# Reading the interface between a minibinder and a DUF1330 protein

The surface covered by this binder ran from a glutamate-rich helix across a hydrophobic strand to the neighbouring loops. It belonged to a DUF1330 domain-containing protein from a Flavobacteriales bacterium.

Target sequence: MKAFGIFDVLSIHDEEGMARYREQVVPVVERFGGRYVAVGGPLEPVEGAERPTFPVIIEFPDMDCARAWYGSAEYAELKDLRHRSAHTQAYFLQAII

Starting binder, 69 residues: RTKEEIKERTIEFLKKLIRGYKLGILAYIQELKDNPGDKKLRRELKSQIKKNAKDRKSTIKSLKRVKAQ

Folding the sequences together gives this model.
């Protein structure tokens, strides 16, 4: 069953760091079978008091691929760069279909 | 995947980001028009428009850098 990486980029304090991340991340995600399915929007809030800031959804073939990506040596330097450059929240979500 | 294919996939991604920021700005502008009396919401929307515009400009610079590689 598919898995989703659900990210929200809450703020960016190092614009150049995030630029370098965006320039390099796609091939690393794809190496683990991931693909971007949503990036920022367009976003239309429909209910609730809180709203996402900049949501990103990455689809993986399964949860093992998502975990392998996130914990990989290939992603490690980019993950560190993102953590130094921006405040994000993230979790993995198992698809039911 | 060849180096050229990886570059093209990155270019496609950056273009989608740039479009996403523009569409987000347009949506926030419409939301401002729909909520003329909500001062707190309007302040938040104006802040988001500025942030999206800044991030869009930064992403355009990334696109130029990648294309030049």
């Amino acid at each position: 069953m598919k898995a989703f990486g659900i990210f929200d980029v809450l703020s960016i304090h190092d614009e150049e760091g995030m630029a370098r991340y965006r320039e390099q991340v796609v091939p690393v995600v794809e190496r683990f079978g991931g693909r971007y399915v949503a990036v920022g929007g367009p976003l239309e809030p429909v209910e609730g008091a809180e709203r996402p800031t900049f949501p990103v959804i990455i689809e993986f073939p399964d949860m093992d691929c998502a975990r392998a990506w996130y914990g990989s040596a290939e992603y490690a330097e980019l993950k560190d760069l993102r953590h130094r450059s921006a405040h994000t929240q993230a979790y993995f979500l198992q698809a039911i279909i | 995947r060849t180096k050229e294919e990886i570059k093209e996939r990155t270019i496609e991604f950056l273009k989608k980001l740039i479009r996403g920021y523009k569409l987000g700005i347009l949506a926030y502008i419409q939301e401002l028009k729909d909520n003329p009396g909500d001062k707190k919401l309007r302040r938040e929307l104006k802040s988001q428009i500025k942030k999206n515009a800044k991030d869009r400009k930064s992403t355009i610079k990334s696109l130029k850098r990648v294309k030049a590689q």

The binder's first helix laid Phe13, Leu14 and Leu17 over the target's Arg22, Val26, Tyr36 and Val39, while its second formed salt bridges with the target's Glu15, Glu16 and Glu23. All structures and binding effects here are a model's predictions, plausible but unmeasured. Each variant was built on and compared with the best design so far, called the reference.

## 1. G20A and G24N

With G20A and G24N, predicted affinity improved over the starting design. Neither glycine, both in the first helix, had made steady contact. Ala20 now rested on the target's Val39, and Asn24 hydrogen-bonded to the backbone of target Gly40. Replacing flexible glycines may also have steadied the helix. Both substitutions entered the reference, their contributions unseparated.

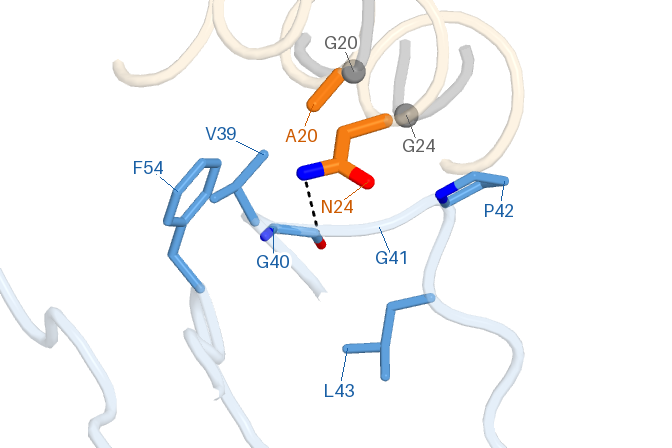
G20A and G24N near target Val39 to Leu43 and Phe54, with old side chains gray, new ones orange and target residues blue. Here and below, any dashes link polar atoms that lie close in one sampled model; a bond that most other predictions lack is treated as absent in the text.

## 2. L14R and A20L

Per the model, L14R and A20L probably lowered affinity greatly. Leu14 had lain against the target's Arg22 and Ala20 against its Val39, but this variant could not be placed reliably. Repulsion between arginines and crowding by the larger leucine were both possible causes.

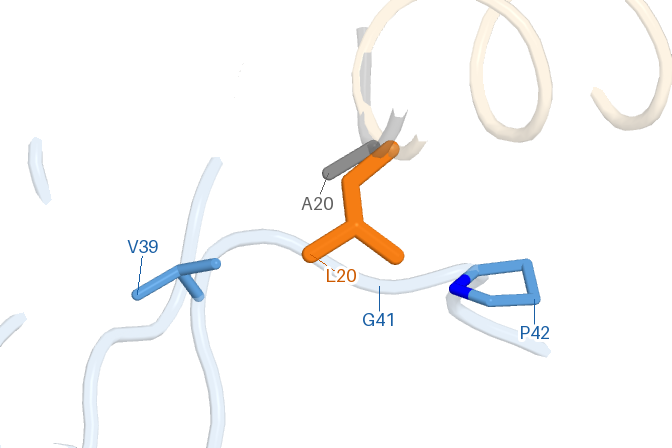
A20L laid onto the reference pose, near target Val39, Gly41 and Pro42.

## 3. L14D and K54L

For L14D and K54L, computed binding went down sharply, and no dependable complex emerged. Aspartate may have sacrificed leucine's nonpolar packing on the target's Arg22, despite its complementary charge, and Leu54 could not replace lysine's salt bridge with target Glu15.

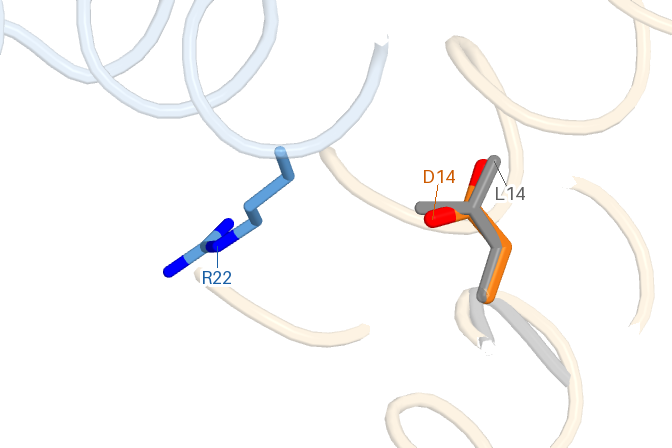
L14D superimposed on the reference pose beside target Arg22.

## 4. I6E and Q48R

The binder received I6E and Q48R, and the predicted outcome for binding was an improvement. Glu6 stayed against the target's Pro27. Where Gln48 had only grazed target Thr53, Arg48 hydrogen-bonded to the backbone of target Pro52 and Thr53 and lay along the adjacent Arg51. These contacts may have outweighed the closeness of two positive charges. Both substitutions were carried forward.

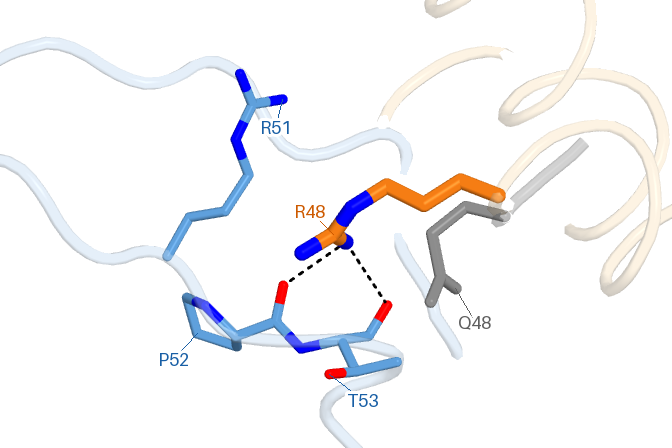
Q48R beside target Arg51, Pro52 and Thr53.

## 5. R9E and A27V

The computed verdict on R9E and A27V was reduced binding. Arg9's salt bridge with the target's Glu30 gave way to two neighbouring negative charges. Val27, like alanine, only skimmed the target's loop at Pro42, so the charge reversal seemed the likelier cause.

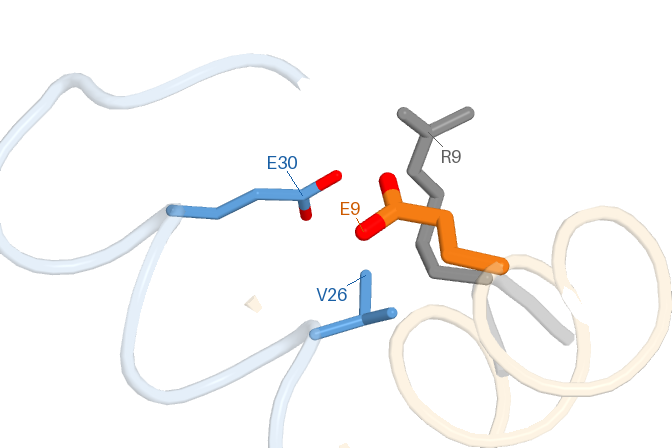
R9E near target Val26 and Glu30.

## 6. T10K, R48W and D55F

With T10K, R48W and D55F, predicted affinity diminished greatly versus the reference. Lys10 added contact with the target's Pro27, and Phe55 reached its Ile12 and Phe54. However, Trp48 lacked arginine's backbone hydrogen bonds, and the binder's Phe13 and Ala20 left target Val39. The added bulk may have disturbed the central fit.

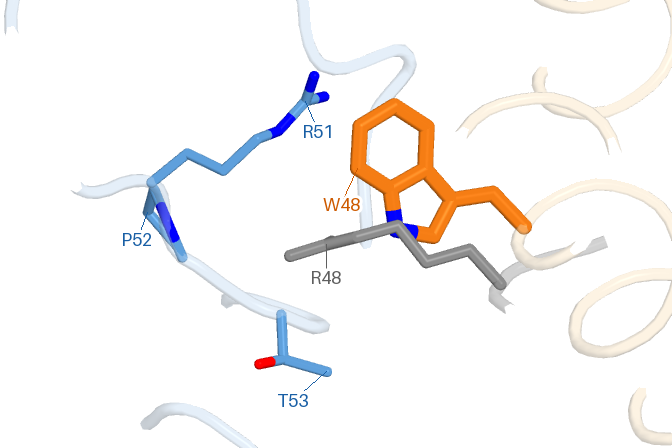
R48W beside target Arg51, Pro52 and Thr53.

## 7. E44D and K50R

Per the model, E44D and K50R probably left affinity about the same. Both preserved charge at positions with no steady target contact before or after. The binder's Arg48 lost its hydrogen bond to target Thr53 without evident cost, and the reference was kept.

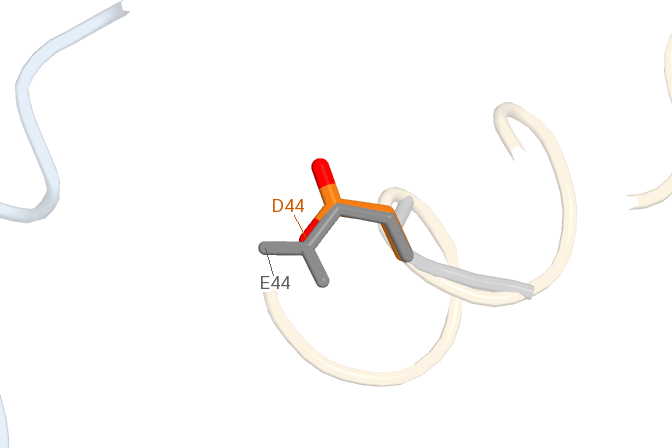
E44D, with no target residue close enough to draw.

## 8. R1Y and L23I

For R1Y and L23I, modelled binding went down. Tyr1 touched the target's Glu30 but could not form arginine's salt bridge, while Ile23 kept leucine's contact with target Pro42. The missing charge pair was the simplest explanation.

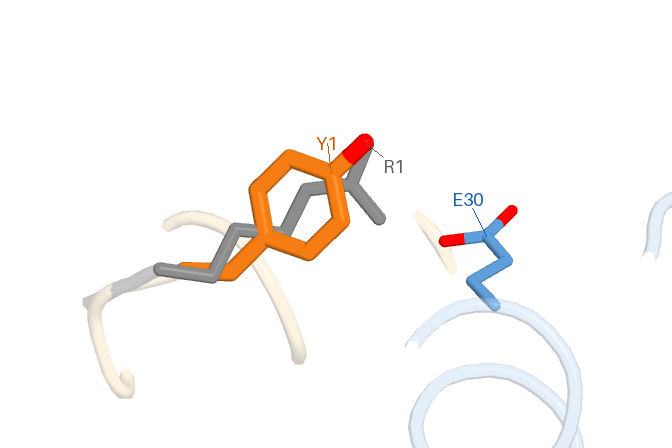
R1Y beside target Glu30.

## 9. L17Q, K54R and R65Q

L17Q, K54R and R65Q were introduced, and the predicted result was a decline in binding. Leu17 had touched the target's Arg22, Val39 and Phe54, whereas polar Gln17 kept only Val39. Arg54 preserved the salt bridge to target Glu15, but Gln65 gave up those to Glu16 and Glu23. Either loss could have mattered.

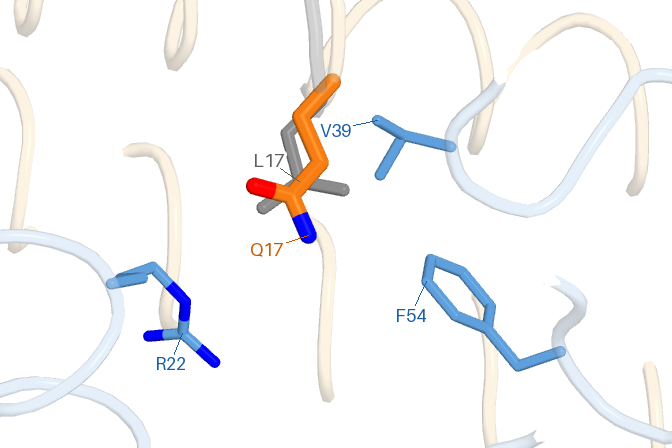
L17Q among target Arg22, Val39 and Phe54.

## 10. R1Q, E6F and R48E

The model's verdict on R1Q, E6F and R48E was greatly reduced binding. Phe6 still met the target's Pro27, but Gln1 lost the salt bridge to target Glu30, and Glu48 lost the hydrogen bonds to target Pro52 and Thr53. Removing both arginines probably loosened opposite ends of the interface.

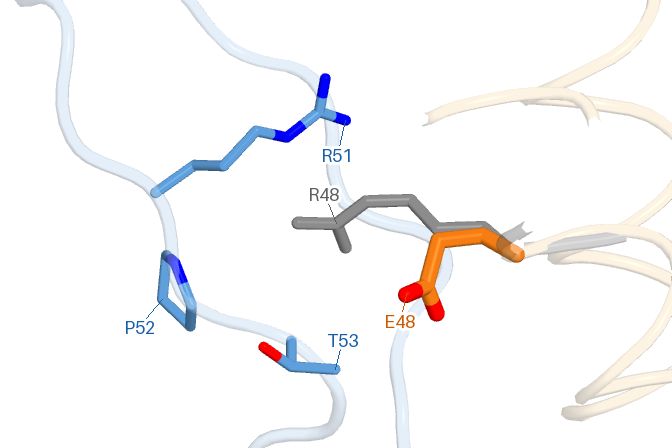
R48E near target Arg51, Pro52 and Thr53.

## 11. L45W and S58N

With L45W and S58N, expected affinity fell below that of the reference. Both positions had made only faint contact. Now Trp45 reached the target's Pro45, and Asn58 hydrogen-bonded to its Glu15. These gains perhaps failed to offset the contacts that the binder's Leu17, Ala20 and Tyr21 lost with target Phe54, Val39 and Arg22, respectively.

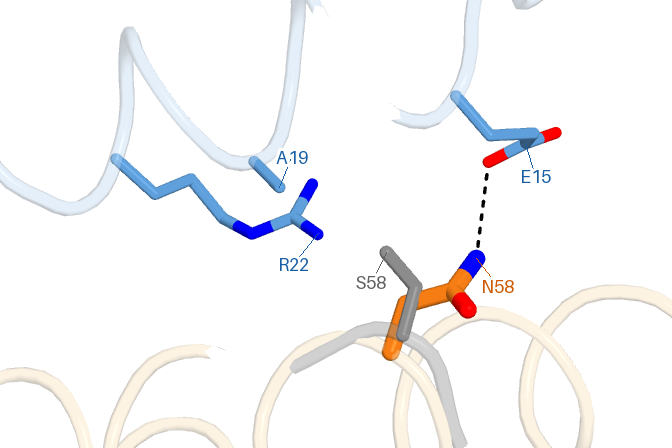
S58N near target Glu15, Ala19 and Arg22.

## 12. Y28N and V66D

According to the model, Y28N and V66D probably lowered affinity substantially. Val66 had rested on the target's Glu23, where aspartate now brought like charges together, a likely penalty. Asn28 also lost tyrosine's light touch on target Arg51 and Thr53, and the binder's Arg65 lost its salt bridge to target Glu16.

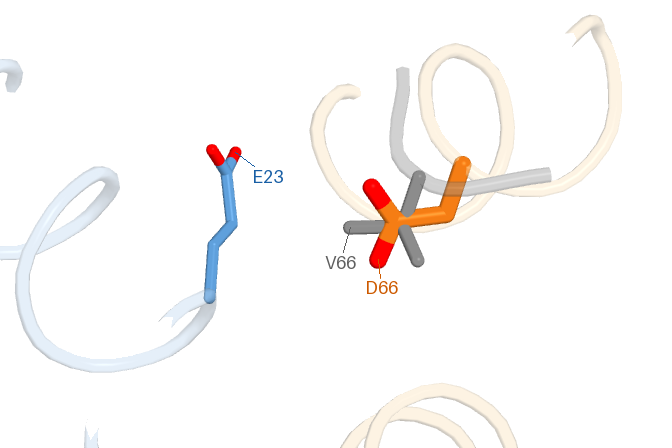
V66D beside target Glu23.

## 13. L14E and L17P

For L14E and L17P, predicted binding dropped steeply, and the binder's placement became uncertain. Both leucines had covered the target's Arg22. Glutamate put a charge in this nonpolar face, and proline, which cannot donate a backbone hydrogen bond, may have distorted the first helix.

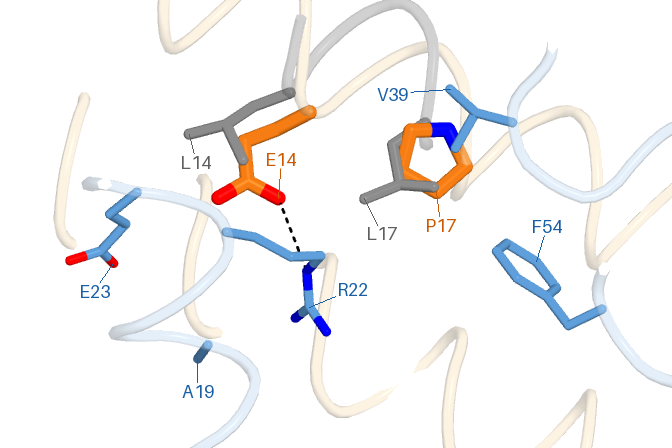
L14E and L17P overlaid on the reference pose, near target Arg22, Val39 and Phe54.

## 14. L17I, A27S and D55S

The binder received L17I, A27S and D55S, and the computed outcome was improved binding. Asp55 had sat near the target's like-charged Glu15, whereas Ser55 hydrogen-bonded to it, plausibly turning repulsion into attraction. Ile17 kept target Arg22 and Val39 but not Phe54, and Ser27 only brushed target Leu43. The binder's Ala20 shifted onto target Gly40 and Gly41, and its Lys54 lost the Glu15 salt bridge. All three substitutions entered the reference, though none could be credited alone.

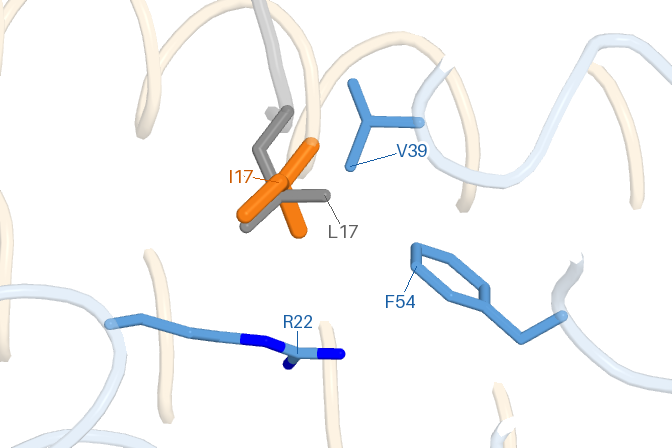
L17I among target Arg22, Val39 and Phe54.

## 15. L14F, I17V and K54V

The predicted verdict on L14F, I17V and K54V was much weaker binding. Phe14 added contact with the target's Glu23 and Val54 stayed on its Glu15, but the shorter Val17 scarcely reached target Arg22 and Val39. The binder's Ser62 also lost its hydrogen bond to Glu23. Side-chain shape apparently mattered as well as hydrophobicity.

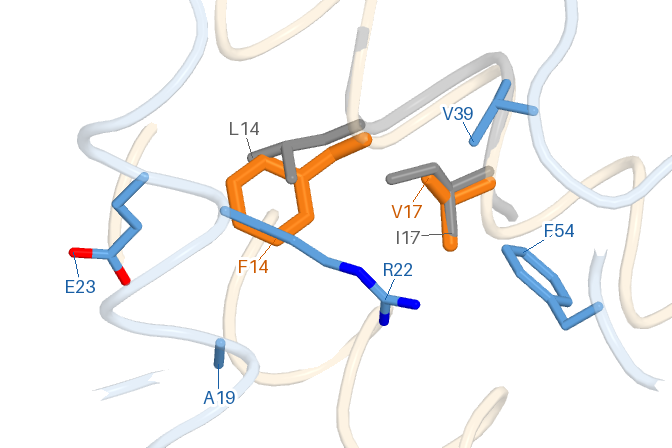
L14F and I17V near target Arg22, Glu23, Val39 and Phe54.

## 16. T10R and S55K

With T10R and S55K, modelled affinity diminished sharply. Arg10 gained a backbone hydrogen bond to the target's Glu23, while Lys55 traded serine's bond to target Glu15 for contact with Ile12. The binder's Phe13 lost target Arg22 and Val39, suggesting that the longer side chains displaced the central packing.

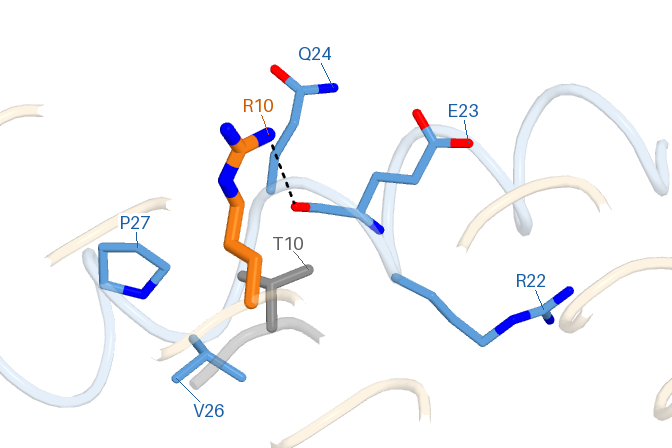
T10R near target Glu23, Val26 and Pro27.

## 17. A20G and S55R

Per the model, A20G and S55R probably lowered affinity. Arg55 formed a salt bridge with the target's Glu15, but Gly20 lost alanine's contact with target Gly40 and Gly41, and the binder's Ile17 and Tyr21 let go of target Arg22. The new charge pair apparently could not compensate.

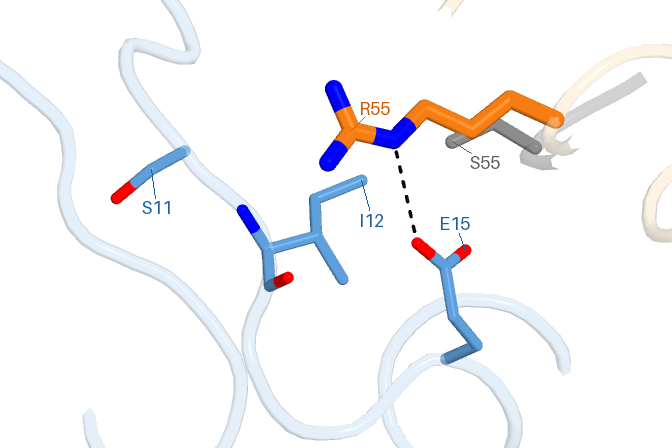
S55R near target Ser11, Ile12 and Glu15.

## What the target wanted

Variant 14 was the best design, combining I6E, L17I, G20A, G24N, A27S, Q48R and D55S. It was predicted to bind far better than the start, with a confidently modelled interface.

Final sequence: RTKEEEKERTIEFLKKIIRAYKLNILSYIQELKDNPGDKKLRRELKSRIKKNAKSRKSTIKSLKRVKAQ

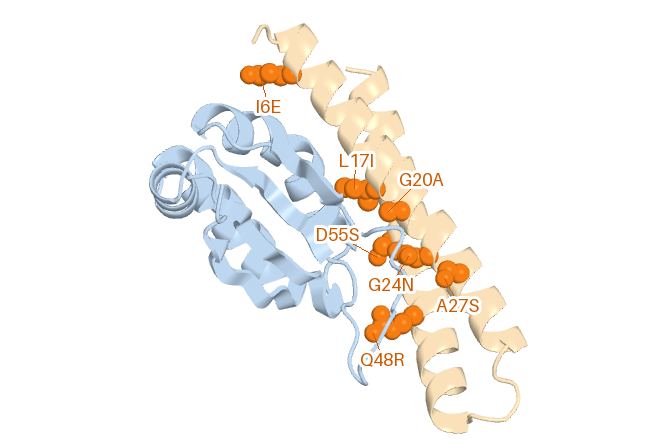
The final complex, with the target pale blue, the binder pale orange and side chains that differ from the start as orange spheres.

The predictions favored a hydrophobic centre of binder Phe13, Leu14 and Ile17 or Leu17 over the target's Arg22 and Val39, with binder Tyr21 against target Phe54. Small Ala20 and polar Asn24 suited the target's Gly40 loop, and Arg48 reached the target backbone at Pro52. Around this centre, they favored arginines at binder positions 1, 9 and 65 opposite target glutamates, serines at 55 and 62 for hydrogen bonds, and uncharged valine at 66.

Although substitutions were always tested in groups, the predictions argued against acids facing the target's glutamates, charge at binder position 14, glutamine, proline or valine at 17, and large side chains at 10, 20 or 55. New contacts at the rim tended not to pay when central packing was lost.